Biochemist: The target is the bacterial sulfur carrier protein ThiS: MIALQVNGRRVELAGPTPLIAYLETLGVSPRAVAVEHNGVIIDRSHYEEAELDEGDVVEIVRMVGGG

The starting nanobody, numbered sequentially along its chain, is: EVQLQASGGGLVQAGGSLRLSCAASRSIENIIFMGWYRQAPGKQRELVASIFRSGSTDYPDSVKGRFAISRDNAENTVYLQMNSLKPEDTAVYYCNTVTNDMDEFWGQGTQVTVSS

Structural biologist: Every structure and outcome here is computed, with effects drawn from comparing predicted interfaces rather than from measurement.

Biochemist: Would R53→L, in the nanobody's CDR2, make a stronger or weaker binder?

Structural biologist: Weaker, the prediction suggests. R53 forms a salt bridge with target E59, which neutral leucine cannot do. That may be why the variant cannot be placed reliably.

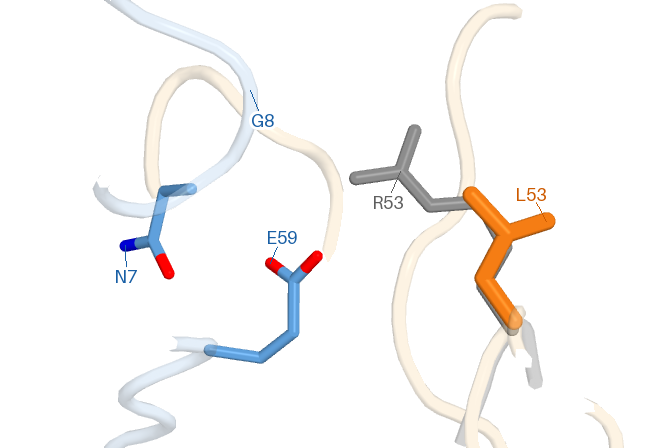
R53→L near target N7, G8 and E59, with the old side chain gray, the new one orange and target residues blue. The close-ups each come from a single predicted structure, whose polar contacts are dashed; the text follows the consensus of the predictions, so the two can differ.

Biochemist: Assess I32→V/V98→P for a gain or loss of affinity.

Structural biologist: A predicted loss. I32 in CDR1 rests against target N7, E59 and V61, and V98 in CDR3 also meets V61. The variant's position is uncertain; either a shorter side chain or proline's rigid backbone could spoil that packing.

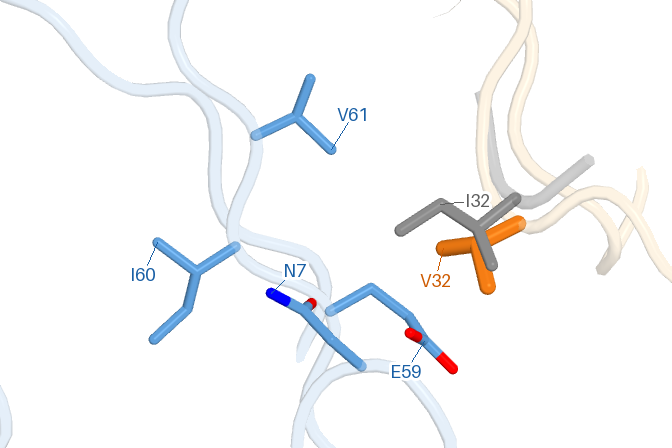
I32→V beside target N7, E59, I60 and V61.

Biochemist: Your verdict on F52→D/V98→P: tighter, looser or the same?

Structural biologist: Far looser, as modelled, with no dependable binding mode. F52 in CDR2 lies across target A34, E36, I41 and E59. Aspartate would put negative charge near those glutamates, though the proline may contribute too.

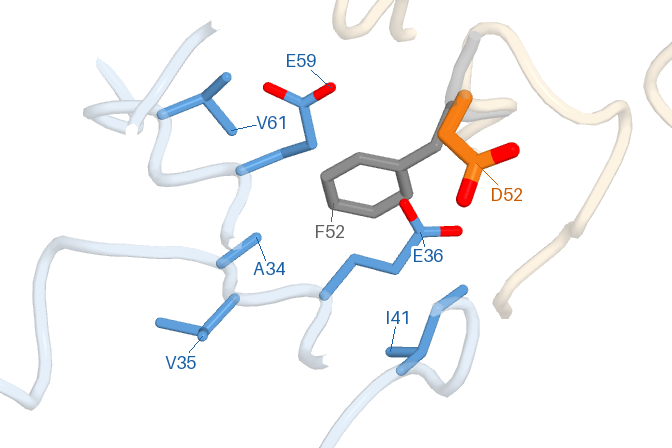
F52→D, laid onto the earlier design's pose, with target A34, V35, E36, I41, E59 and V61.

Biochemist: Tighter or looser after F33→Y, in CDR1?

Structural biologist: Neither, by the prediction. F33 touches target V61, and tyrosine reaches M63 as well, while nanobody D58 loses touch with target I41. The extra hydroxyl seems tolerated, but the starting design remains the baseline.

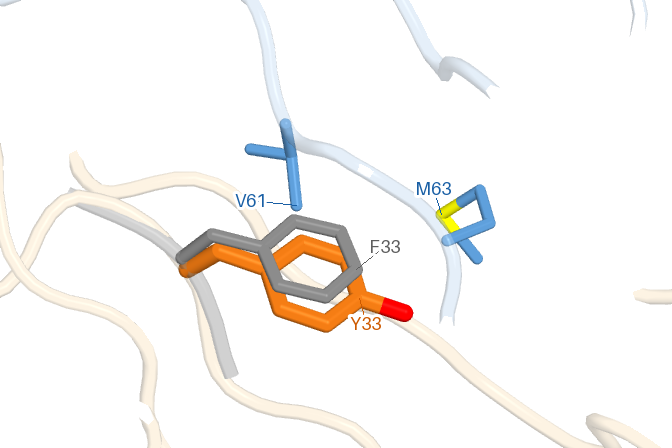
F33→Y next to target V61 and M63.

Biochemist: Is the binder improved by F52→L?

Structural biologist: It appears not; predicted binding is much worse, and no clear arrangement emerges. Leucine is hydrophobic too, but probably cannot cover the stretch from target A34 to E59 as a flat ring does.

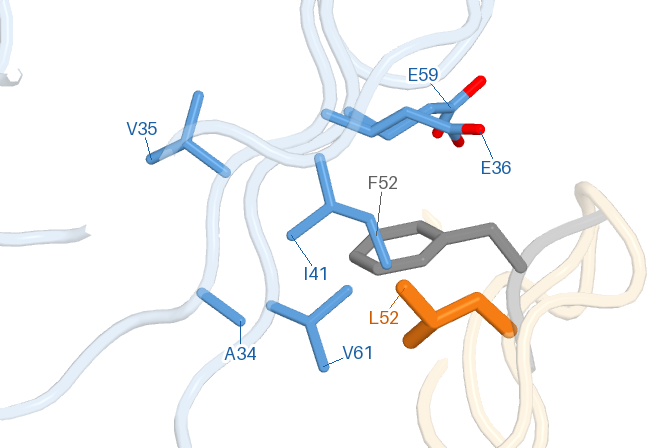
F52→L among target A34, V35, E36, I41, E59 and V61.

Biochemist: Would F52→Q be stronger or weaker?

Structural biologist: Much weaker in the model, again without a settled position. Glutamine could hydrogen-bond to the target's glutamates, but that apparently cannot replace the ring's packing.

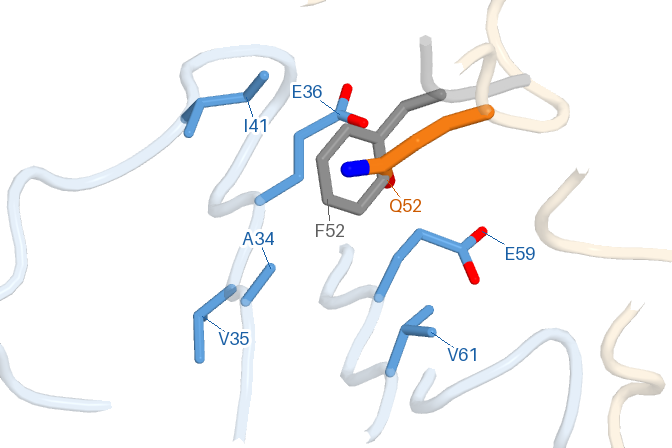
F52→Q with target A34, V35, E36, I41, E59 and V61.

Biochemist: Is S54→I, in CDR2, likely to gain or lose affinity?

Structural biologist: It is expected to lose affinity. The serine hydrogen-bonds to target E36. Isoleucine adds bulk and has no hydroxyl, which may explain why this complex is poorly defined.

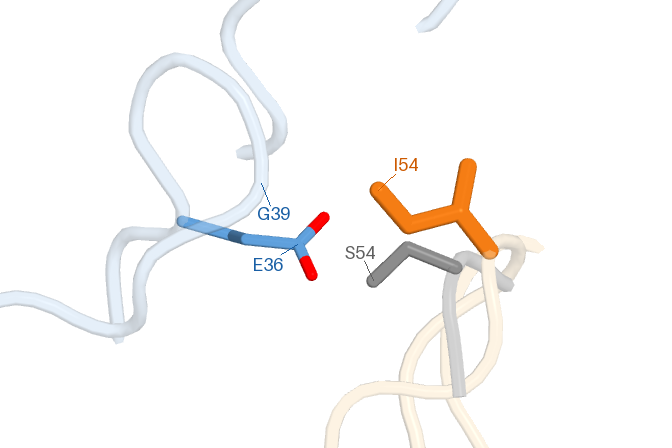
S54→I near target E36 and G39.

Biochemist: What is the verdict on I32→L/S54→H?

Structural biologist: Looser, as computed, with the placement in doubt. Leucine changes the shape presented to target N7, E59 and V61, and histidine may be too large to reproduce serine's bond to E36. Their effects cannot be separated.

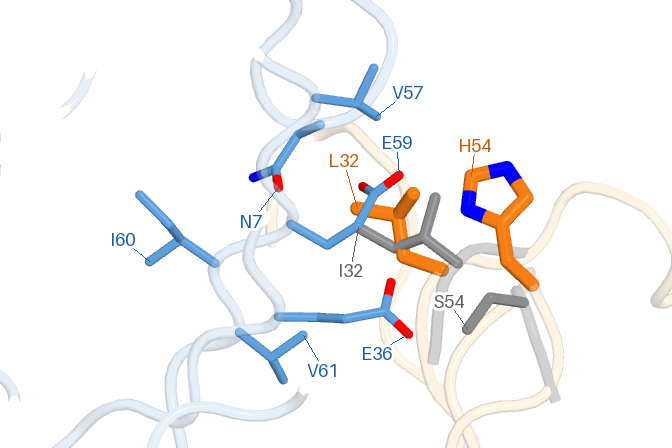
I32→L/S54→H with target N7, E36, V57, E59, I60 and V61.

Biochemist: Tighter or looser with E104→D, in CDR3?

Structural biologist: Tighter in the prediction, so this becomes the baseline. Glutamate only grazes target R62; the shorter aspartate keeps the charge and brushes R62 and V64. Nanobody D58 also leaves target I41. Such faint contacts do not explain the gain.

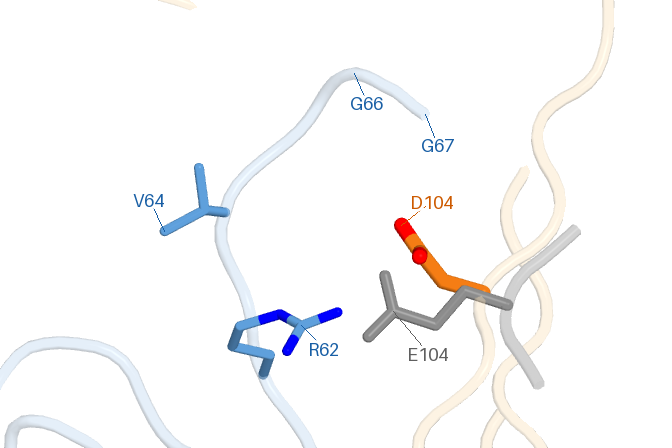
E104→D near target R62, V64, G66 and G67.

Biochemist: Does F52→L improve this baseline?

Structural biologist: Apparently not; modelled binding falls sharply and the fit is unresolved. Here F52 touches target V61 along with its earlier partners, and the ring seems just as necessary with D104 present.

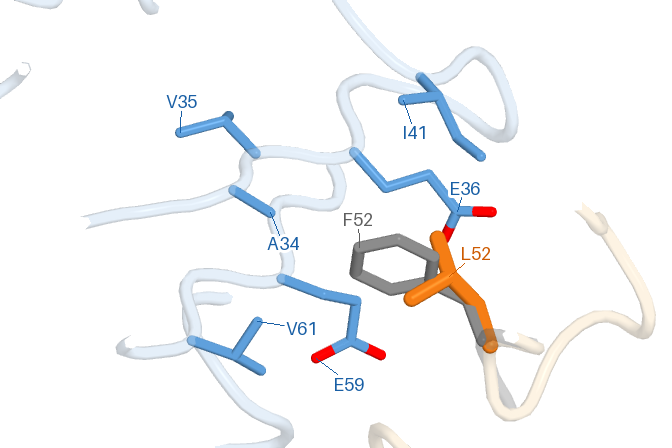
F52→L, overlaid on the earlier design's pose, with target A34, V35, E36, I41, E59 and V61.

Biochemist: Is S54→E/D104→G a stronger or weaker candidate?

Structural biologist: Far weaker, the model suggests, with no trustworthy orientation. Glutamate replaces serine's hydrogen bond to target E36 with a larger, probably repulsive group. Glycine removes the light contact with target R62 and V64, so the loss may be shared.

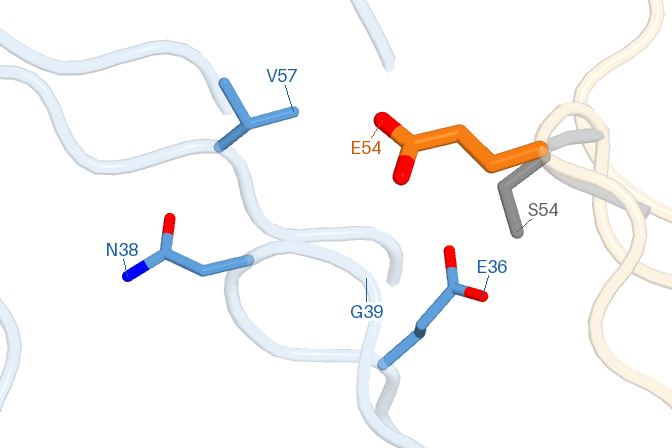
S54→E beside target E36, N38, G39 and V57.

Biochemist: Assess M34→R/N100→G for affinity.

Structural biologist: A predicted gain, and both edits enter the baseline. Position 34 in CDR1 makes no lasting target contact either way. In CDR3, G100 keeps the backbone hydrogen bond to target N7 but gives up asparagine's packing there. Nanobody N30 gains a hydrogen bond to N7's backbone, while F52 loses target A34. Glycine may let the loops settle differently, but neither edit can be credited alone.

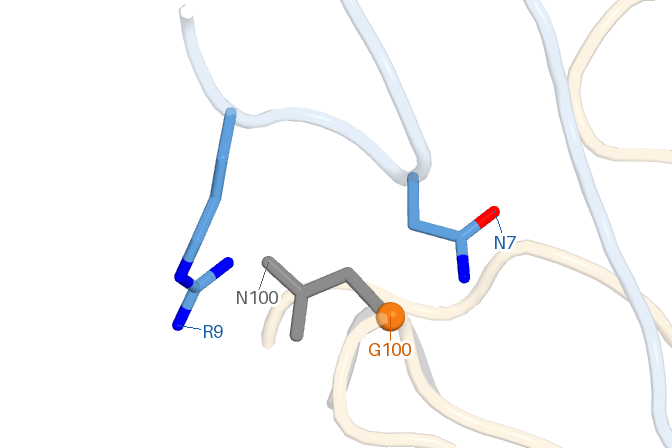
N100→G near target N7 and R9.

Biochemist: And S56→K, in CDR2: tighter, looser or the same?

Structural biologist: Looser, as predicted. Lysine retains serine's contact with target I41 and its hydrogen bond to the G39 backbone, but loses the bond to E36. Nanobody F52 also slips off target E59. A short, well-placed hydroxyl seems to suit E36 better than a long, positive side chain.

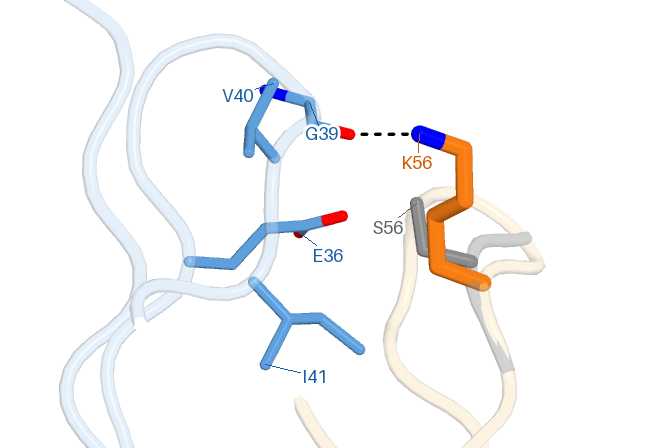
S56→K with target E36, G39, V40 and I41.

Biochemist: Tighter or looser after F33→W/M102→P?

Structural biologist: Much tighter in the model, making this the baseline. W33 extends from target V61 to M63, and nanobody F52 picks up target A34 and V35. In CDR3, P102 gives up methionine's contact with target I60. Tyrosine also reached M63 without benefit, so that contact alone is unlikely to explain it. Tryptophan's broader ring, a loop stiffened by proline, or both may be responsible.

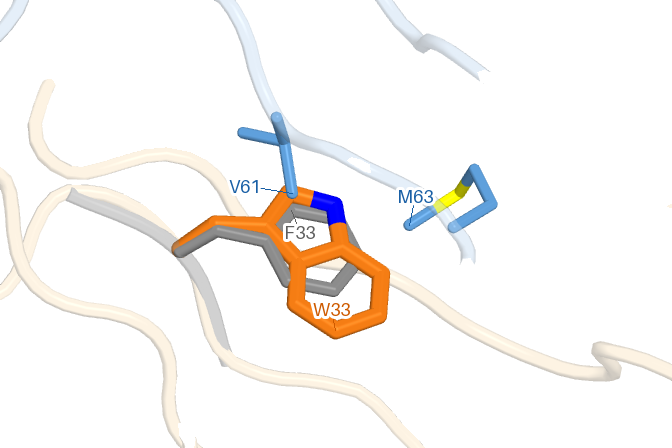
F33→W against target V61 and M63.

Biochemist: Is the binder improved by R53→H/S56→V?

Structural biologist: It appears not; computed binding worsens greatly. Histidine loses the salt bridge to target E59. Valine still touches target I41 but drops the hydrogen bonds to E36 and G39. Nanobody N30 and F52 lose target N7 and V35 respectively, while D58 regains I41. The missing polar contacts probably account for the drop, in unknown shares.

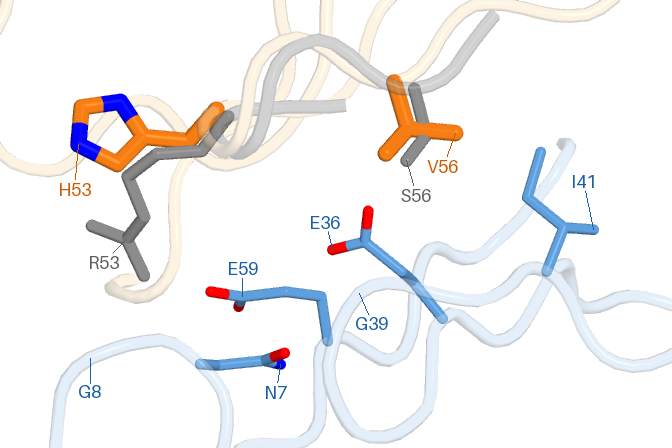
R53→H/S56→V with target N7, G8, E36, G39, I41 and E59.

Biochemist: Would F52→V/S54→N be stronger or weaker?

Structural biologist: Predicted to be far weaker, with no convincing complex. Valine is probably too small to span target A34, V35, E36, I41 and E59, and asparagine may not match serine's geometry at E36. The baseline stays.

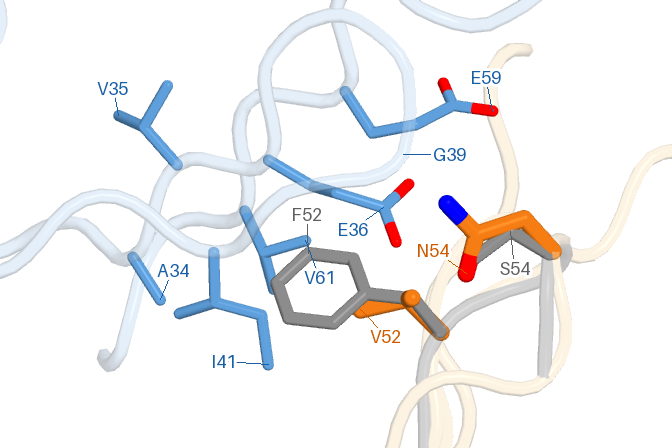
F52→V/S54→N, laid onto the earlier design's pose, with target A34, V35, E36, G39, I41, E59 and V61.

Biochemist: Which design is best overall?

Structural biologist: The one carrying F33→W/M34→R/N100→G/M102→P/E104→D. It has a confidently modelled interface and is predicted to bind far better than the start.

Its sequence is: EVQLQASGGGLVQAGGSLRLSCAASRSIENIIWRGWYRQAPGKQRELVASIFRSGSTDYPDSVKGRFAISRDNAENTVYLQMNSLKPEDTAVYYCNTVTGDPDDFWGQGTQVTVSS

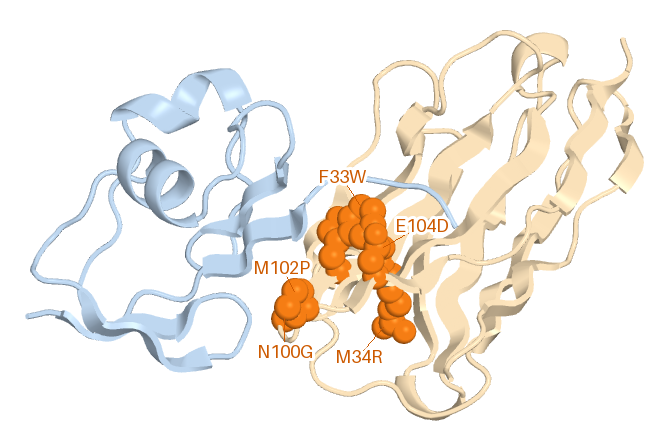
The final complex, with the target pale blue, the nanobody pale orange and side chains that differ from the start as orange spheres.

Biochemist: What does ThiS want from a binder?

Structural biologist: The predictions favor a CDR2 that combines an aromatic ring with well-placed polar groups. Nanobody F52 covers the target's strands around A34, V35 and E36, R53 pairs with target E59, and the small hydroxyls of S54 and S56 serve target E36.

Alongside, they favor hydrophobic cover for target V61, M63 and V64, supplied by nanobody I32, W33, V98 and framework W106. In the final model, nanobody N30 bonds to the backbone of target N7, while G100's backbone and D101's charge engage target R9. P102, D104 and R34 belong to the favored combination without any clear role in contact.

They disfavor replacing the ring at nanobody position 52, removing the positive charge at 53, or putting larger side chains at 54 and 56. Changes to I32 and V98 also look unfavorable, though those appear only in paired edits.